The target is the CRISPR-associated endoribonuclease Cas2 from an unclassified Thermoplasma: MYAILVYDVDEKRVSKINKYLKRYLIWVQNSVFEGEITDALLNEMMEGLDERLEEGDSVILYKFKTKGYVDRFIIGEKRDLNVI

The starting binder is a 120-residue nanobody, numbered sequentially rather than by an antibody scheme: QVQLQESGGGLVQPGGSLRLSCAASGSDISNAIVGWYRQDPGKGRELVALIISGDRAFYAGSVKGRFTISRDNAKNTVYLEMSSLKPEDTAVYYCNAVDPHPSGRFQEFWGQGTQVTVSS

Modelled complex:
Amino acid sequence: MYAILVYDVDEKRVSKINKYLKRYLIWVQNSVFEGEITDALLNEMMEGLDERLEEGDSVILYKFKTKGYVDRFIIGEKRDLNVI
Amino acid sequence: QVQLQESGGGLVQPGGSLRLSCAASGSDISNAIVGWYRQDPGKGRELVALIISGDRAFYAGSVKGRFTISRDNAKNTVYLEMSSLKPEDTAVYYCNAVDPHPSGRFQEFWGQGTQVTVSS
Repeated sequence: MYAILVYDVDEKRVSKINKYLKRYLIWVQNSVFEGEITDALLNEMMEGLDERLEEGDSVILYKFKTKGYVDRFIIGEKRDLNVI
Repeated sequence: QVQLQESGGGLVQPGGSLRLSCAASGSDISNAIVGWYRQDPGKGRELVALIISGDRAFYAGSVKGRFTISRDNAKNTVYLEMSSLKPEDTAVYYCNAVDPHPSGRFQEFWGQGTQVTVSS
């Protein structure tokens, strides 16, 4: 599958989060990462990312199947502005 | 403050075409992740098309081959060209922009929506 990840973390933690995500995905710009990834590696990445997130942080994950299907997930602090 | 204004919705017959526009003001969205979503009453929003940096586009399977997302950075506008429209494409269509920042924060903006109705 293809994944696009965008994060929202405190600027003092940006380097740490970037260093972690570079193990799995390609840095595009700013807080945006993307690349091909297996389900198993995606789950591993998200588990480790969850351990590194703190209160007030957020992550948006876009997942694309090889046939062009798209899903969107939000992880972290509640942001109800994306639903209705 | 960023504002997104959708336009181009309306009533169209099956097989018809429409072009939706999402014009942004208050900030440049040329590096933003921009998506078109649609929503039936009482349901969650479905992502139908996404455009990211380098004008790379991604589509839901239900619209692939029929819808085209594009960006005109000079006009600070994202388009959704819809063709071969079907009754199941009837929905309110929303534009969404996620603007990531170098500081590690992002901002997310939604438009007010534009109604698309496909009916004979």

The site is a β-sheet face and its adjoining loops. Target residues Ile4, Val6, Val32, Ile60, Tyr62 and Phe64 form a hydrophobic centre, bordered by charged residues such as Asp8, Glu34 and Arg72. The nanobody covers it with all three CDRs and part of its framework.

All structures and changes in binding described here are computational predictions, unconfirmed by measurement. Each variant is built on the best design so far, called the reference. Residues belong to the binder unless identified as the target's.

## Variant 1: H101R/G104T

In CDR3, His101 grazes target Asn30 and Ser31, while Gly104 pairs its backbone with that of target Val9. Predicted binding after H101R/G104T is worse than that of the reference. The pose shifts, the backbone hydrogen bond disappears, and Arg101 finds no stable partner. The loop may need glycine's flexibility, although the two changes are not separated.

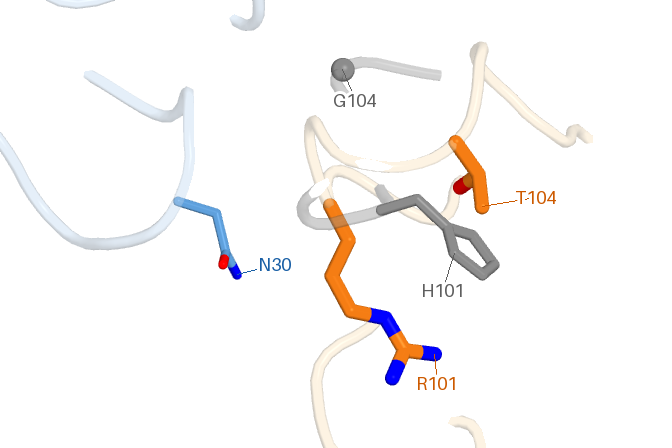
G104T and H101R near target Asn30, with the old binder laid onto the new pose; old side chains are gray, new ones orange and target residues blue. Here and below, any dashes link polar atoms that lie close in one sampled model; the text goes by what most predictions agree on, which may be fewer bonds.

## Variant 2: I33R/H101N/S103L

Ile33 in CDR1 rests against target Val32 and Tyr62, whereas His101 and Ser103 make only glancing contacts. In this variant, the binder's predicted hold is far weaker. No reliable pose emerges, plausibly because arginine brings a charge into the hydrophobic centre.

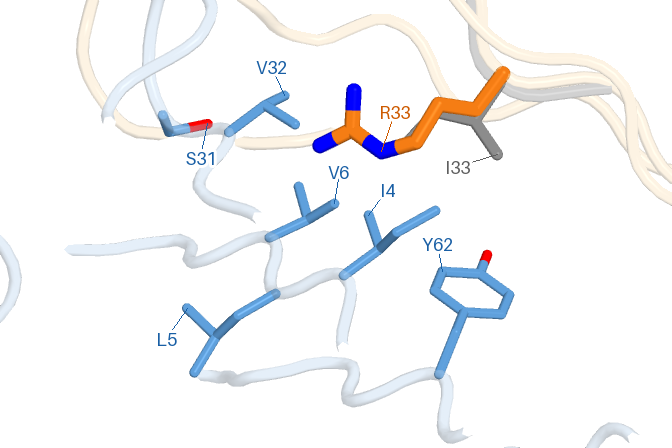
I33R laid onto the earlier pose, near target Val6, Val32 and Tyr62.

## Variant 3: Q107D

Gln107 in CDR3 has no lasting target contact. The modelled complex suggests that Q107D tightens binding, and it becomes the reference. Asp107 also lacks a steady partner, but Arg105 gains a salt bridge to target Asp10, so the benefit may come indirectly from how the loop sits.

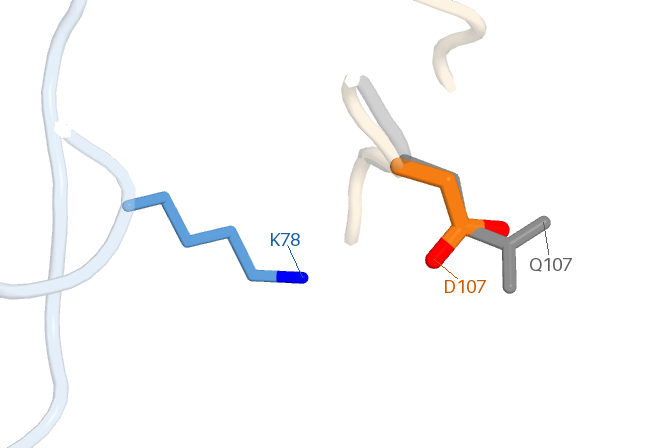
Q107D beside target Lys78.

## Variant 4: D28S/D99I/F106T

Asp28 in CDR1 and Asp99 in CDR3 make no stable contacts, while Phe106 lies against target Val6, Tyr7, Asp8, Ile60 and Lys78. Computed binding is better than that of the reference, and all three changes are carried forward. Thr106 covers less surface but adds hydrogen bonds to target Ser31 and the Tyr7 backbone. Its hydroxyl may suit this polar margin, though removing the aspartates could also contribute.

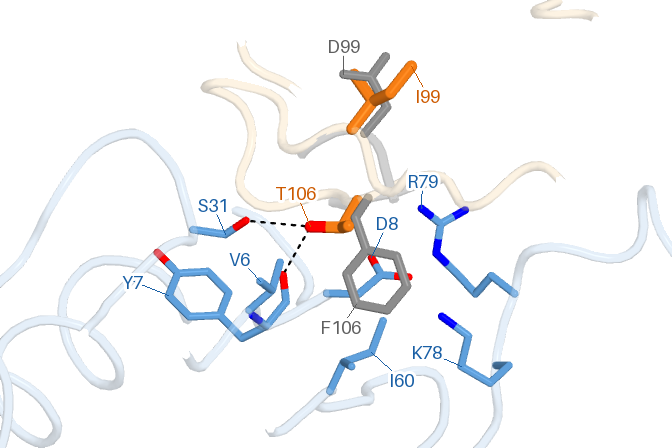
F106T and D99I, with target Val6, Tyr7, Asp8 and Ser31.

## Variant 5: F58S/S103V/D107L

Phe58 in CDR2 covers target Tyr2, Ile4 and Phe64; Ser103 skims the target, and Asp107 has no steady partner. The variant's hold is predicted to be far weaker. Ser58 reaches only target Phe64, and CDR3 loses its bonds to target Val9, Asp10 and Asn30. Poorer hydrophobic coverage and a disturbed loop probably both matter.

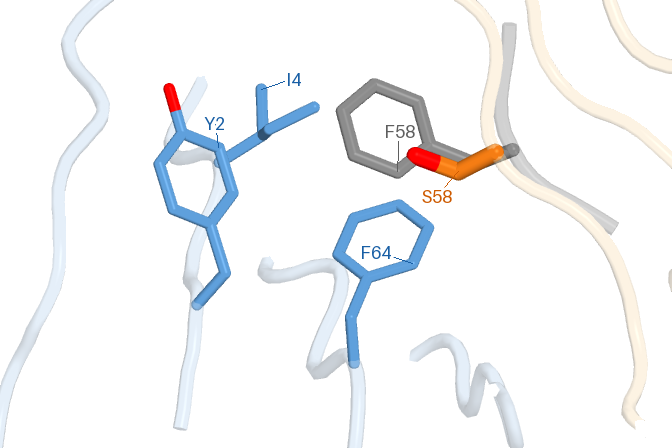
F58S with target Tyr2, Ile4 and Phe64.

## Variant 6: H101Y/T106L

His101 brushes target Asn30, and Thr106 hydrogen-bonds to target Tyr7, Asp8 and Ser31. The model suggests that H101Y/T106L leaves binding about the same, so the reference stands. Tyr101 remains peripheral. Leu106 keeps only the backbone bond to target Asp8 among those hydrogen bonds but reaches target Ile60, so hydrophobic contact may offset the loss.

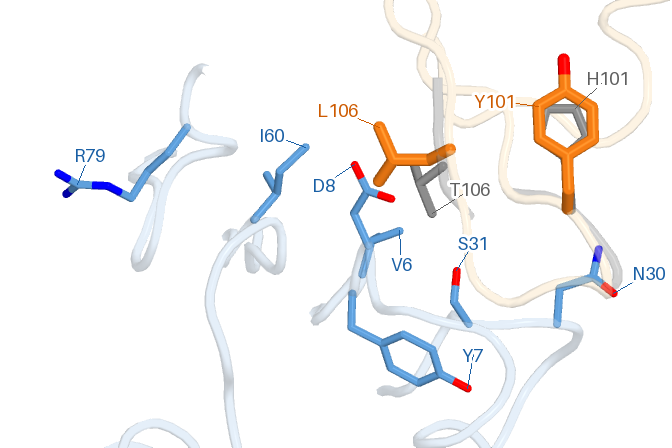
T106L and H101Y, with target Val6, Asp8, Asn30 and Ile60.

## Variant 7: H101R/S103T/T106F

This variant replaces the lightly engaged His101 and Ser103 and returns the hydrogen-bonding Thr106 to phenylalanine. Predicted binding is on par with that of the reference, which is retained. Arg101 and Thr103 remain marginal, while Phe106 spreads over target Val6, Tyr7, Asp8 and Ile60. Position 106 again appears able to trade hydrogen bonds for packing.

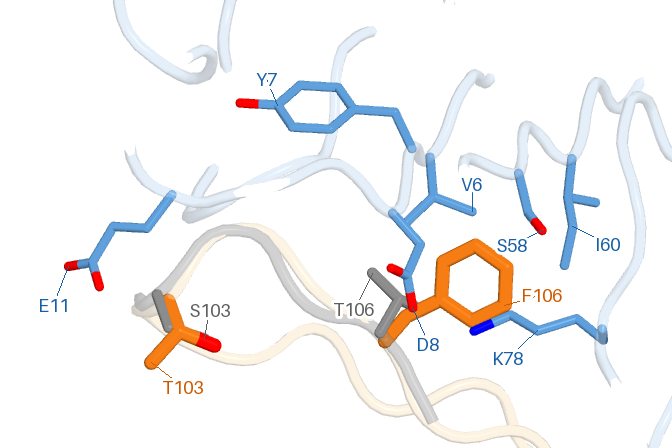
T106F and S103T, with target Val6, Asp8, Glu11 and Ile60.

## Variant 8: F58M/H101R

Phe58 contacts target Tyr2, Ile4 and Phe64, and His101 just reaches target Asn30. With F58M/H101R the computed hold is stronger, making this the new reference. Met58 retains target Tyr2 and Phe64, and Arg101 stays peripheral. Asn31 gains a backbone hydrogen bond to target Gln29, while Tyr37 loses its bond to target Arg72. Flexible methionine may let the binder settle differently, but the contacts do not clearly explain the gain.

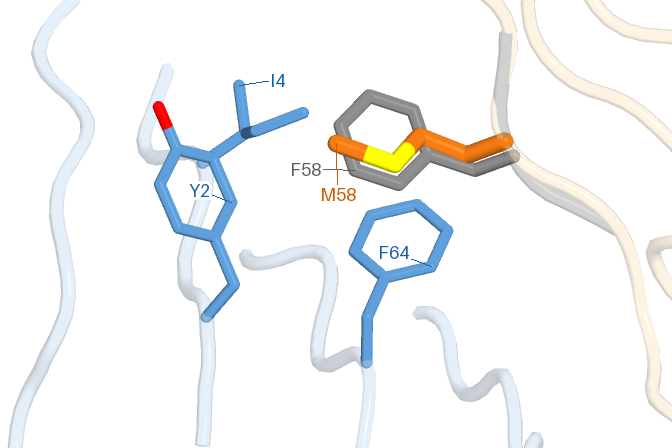
F58M with target Tyr2, Ile4 and Phe64.

## Variant 9: L50I/R56S/V98L

In CDR2, Leu50 meets target Tyr62 and Phe64, and Arg56 bonds to target Tyr2 and Glu34; Val98 in CDR3 touches target Ile60. The modelled complex suggests much looser binding. Ile50 keeps its partners and Leu98 gains some, but Ser56 disengages. Losing the arginine is a likely cause, perhaps compounded by crowding in the centre.

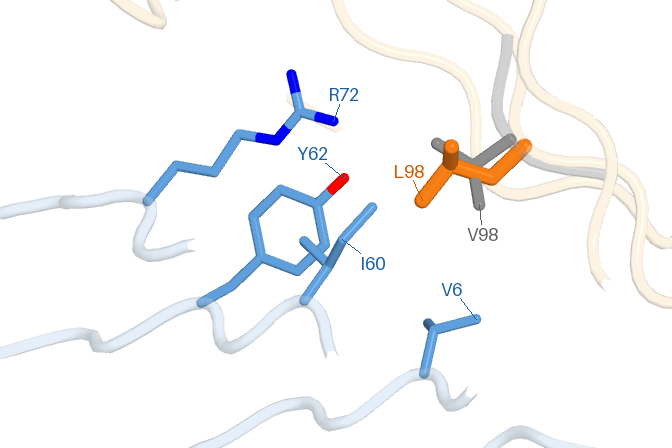
V98L with target Val6, Ile60, Tyr62 and Arg72.

## Variant 10: N31Y/S53K/E108D

Asn31 in CDR1 bonds through its backbone to target Gln29, which Ser53 in CDR2 also grazes. Glu108 in CDR3 forms salt bridges with target Arg72 and Lys78. Predicted binding is far worse than that of the reference, and the binder cannot be placed with confidence. Added bulk near target Gln29 or the shorter reach of aspartate could be responsible.

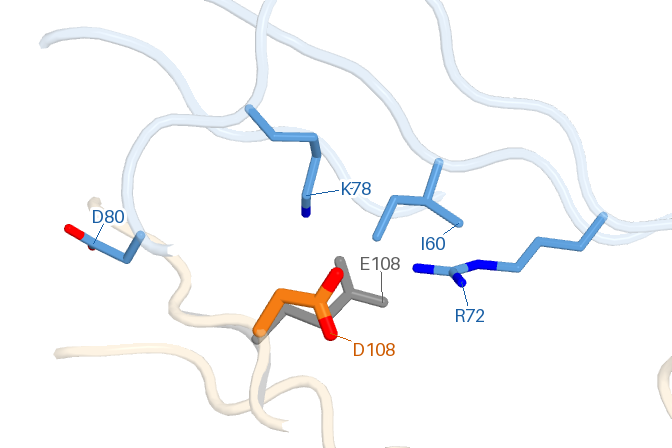
E108D laid onto the earlier pose, near target Arg72 and Lys78.

## Variant 11: T106Q/D107K/E108R

Thr106 sits against target Val6 and Asp8. In the current reference Asp107 pairs with target Arg79, and Glu108 with target Arg72 and Lys78. The variant's expected hold is far weaker, with no dependable pose. Reversing both charges probably turns attraction to this basic patch into repulsion.

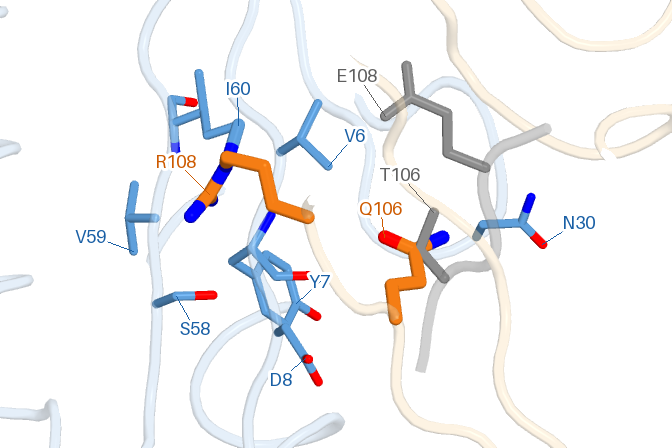
T106Q and E108R, with target Val6, Tyr7, Asp8 and Ile60.

## Variant 12: M58F/R101Y

Met58 lies against target Tyr2 and Phe64, and Arg101 skims target Asn30. Modelling suggests that M58F/R101Y loosens binding. Phe58 regains target Ile4, Tyr37 recovers its bond to target Arg72, and Tyr101 stays marginal. These contacts do not explain the decline, a reminder that added contacts need not improve a design.

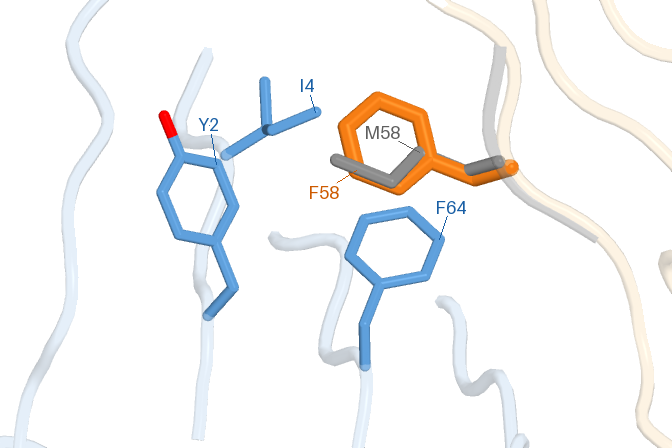
M58F with target Tyr2, Ile4 and Phe64.

## Variant 13: I33A/Y59F/V98L

Ile33 contacts target Val32 and Tyr62, Val98 meets target Ile60, and Tyr59 in CDR2 brushes target Gly68 and Val70. Computed binding is far worse than that of the reference, and no pose is trustworthy. Alanine may leave a gap over the sheet, although V98L, shared with variant 9, is also suspect.

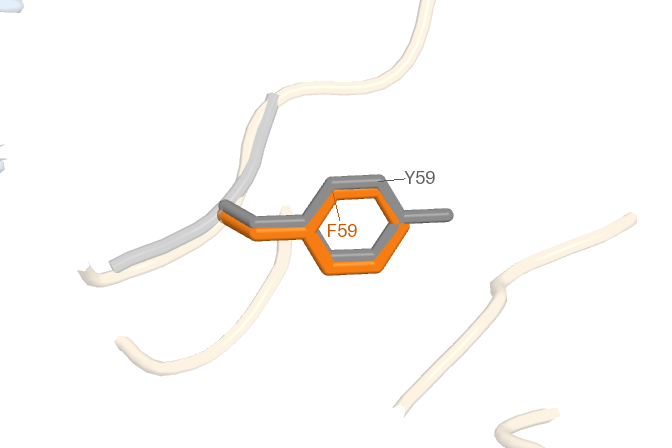
Y59F laid onto the earlier pose, with no target residue close enough to draw.

## Variant 14: S103K/D107T/E108F

Ser103 lightly touches target Val9, Glu11 and Val14, while Asp107 and Glu108 engage the basic patch. The predicted hold of this variant is far weaker. Lys103 leans on target Glu11, but Thr107 has no stable contact and Phe108 scarcely reaches target Ile60. The missing salt bridges are the likeliest explanation.

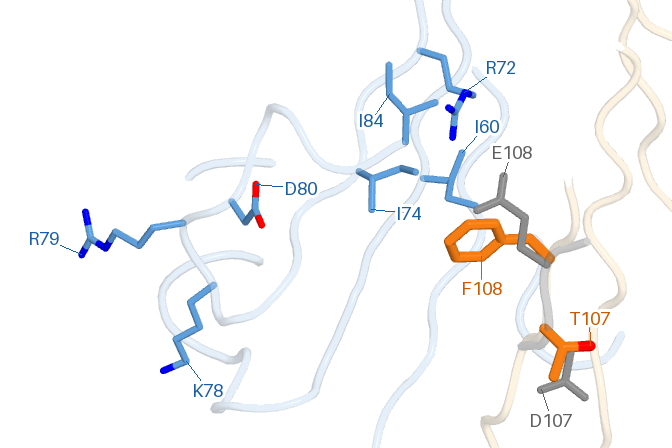
E108F and D107T, with target Ile60, Arg72, Lys78 and Arg79.

## Variant 15: R56N

Arg56 makes a hydrogen bond to target Tyr2 and a salt bridge to target Glu34. The modelled complex indicates that R56N loosens binding. Asn56 holds neither partner, presumably because it is too short and uncharged. This single change isolates the value of the arginine.

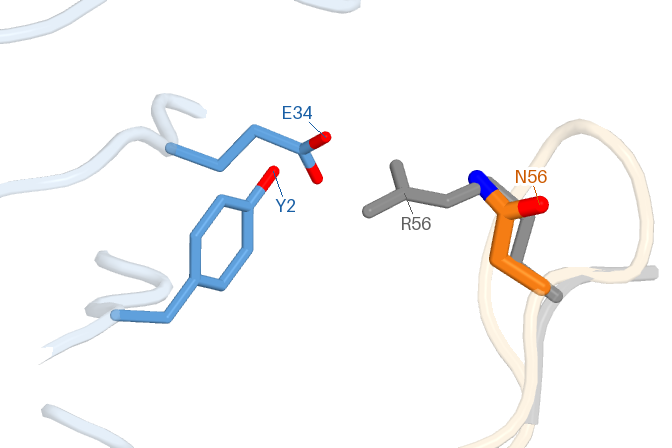
R56N with target Tyr2 and Glu34.

## Variant 16: L50M/N96E/F109H

Leu50 rests on target Tyr62 and Phe64. In CDR3, Asn96 grazes target Tyr62 and Arg72, and Phe109 has no steady partner. Predicted binding is far worse than that of the reference. Without a reliable pose the cause is unclear, though the changes at the base of CDR3 might disturb its conformation.

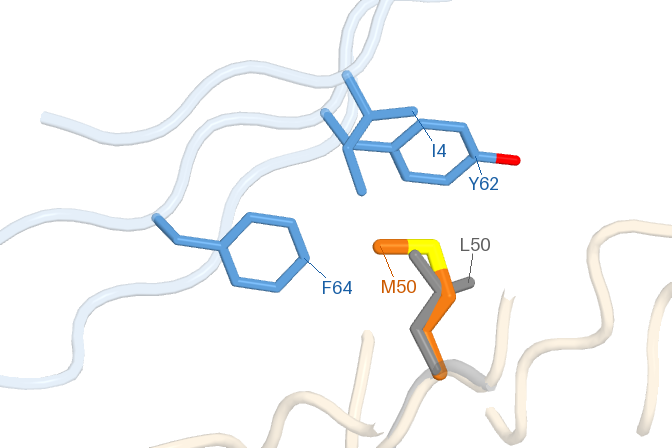
L50M laid onto the earlier pose, near target Ile4, Tyr62 and Phe64.

## Variant 17: T106Y/E108D

Thr106 bonds to target Tyr7, Asp8 and Ser31, and Glu108 spans target Arg72 and Lys78. The variant's computed hold is far weaker. Tyr106 packs broadly and bonds to target Ser58, but Asp108 bridges only to target Arg72, and Arg105 loses its bonds to target Asp10 and Gly56. Since phenylalanine is tolerated at 106, the shorter acid or the added hydroxyl is a likelier cause than the ring.

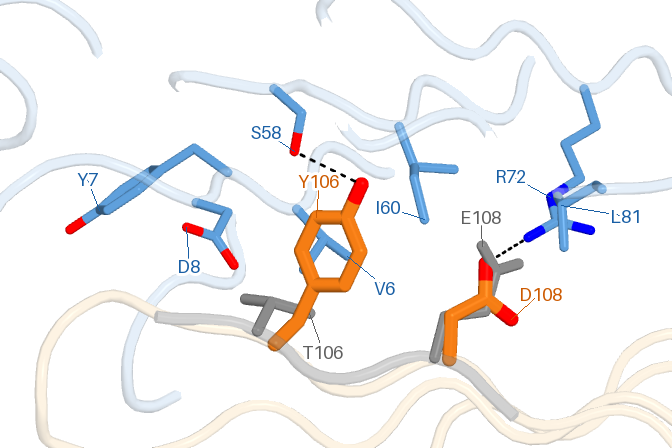
T106Y and E108D, with target Asp8, Ser58, Ile60 and Arg72.

## Variant 18: R56L/Y59N/R101Y

Arg56 engages target Tyr2 and Glu34, whereas Tyr59 and Arg101 touch the target only lightly. The model suggests that these changes loosen binding. Asn59 and Tyr101 remain marginal, and Leu56 lies against target Tyr2 without either polar interaction. Hydrophobic contact seems a poor substitute for arginine here.

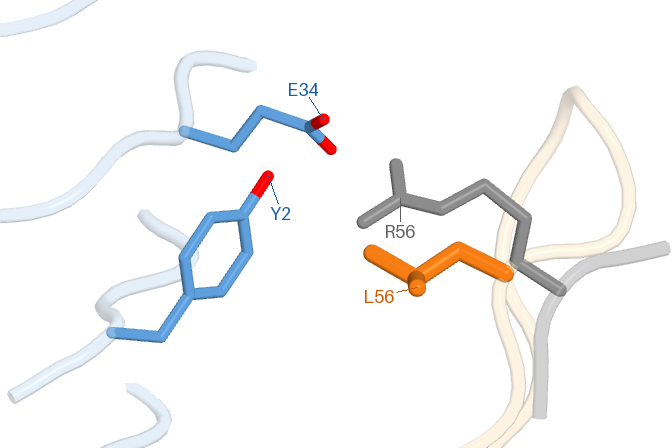
R56L with target Tyr2 and Glu34.

## The resulting design

The best design is variant 8, which carries D28S/F58M/D99I/H101R/F106T/Q107D. It has a confidently modelled interface and is predicted to bind far better than the start. Its sequence is: QVQLQESGGGLVQPGGSLRLSCAASGSSISNAIVGWYRQDPGKGRELVALIISGDRAMYAGSVKGRFTISRDNAKNTVYLEMSSLKPEDTAVYYCNAVIPRPSGRTDEFWGQGTQVTVSS

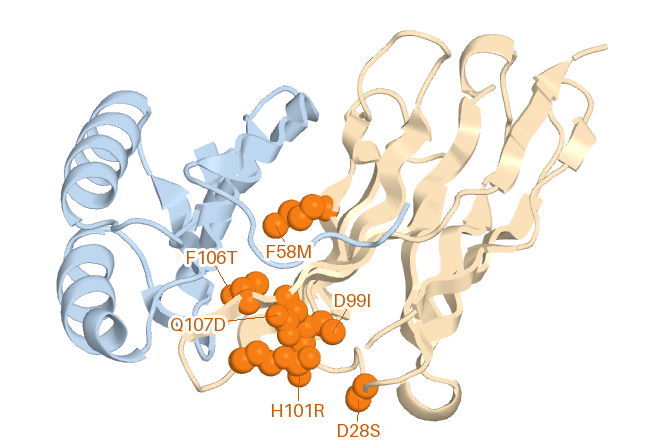
The final complex, with the target pale blue, the binder pale orange and side chains that differ from the start as orange spheres.

The predictions favour aliphatic side chains over the target's hydrophobic sheet, supplied by Ile33, Leu47, Leu50, Ile52, Met58 and Val98. Methionine at 58 is favoured together with Arg101, and neither is credited alone. Along target residues 6 to 10, the models favour Gly104 for backbone pairing, Arg105 for target Asp8 and Asp10, and threonine at 106, where leucine and phenylalanine also appear acceptable.

At the rim, they favour complementary charges with enough reach: Arg56 for target Glu34, Asp107 for target Arg79, and Glu108 for target Arg72 and Lys78. They argue against replacing Arg56, against shortening Glu108 or removing the charges at 107 and 108, and against small or charged residues in the hydrophobic centre, although most of this evidence comes from combined changes.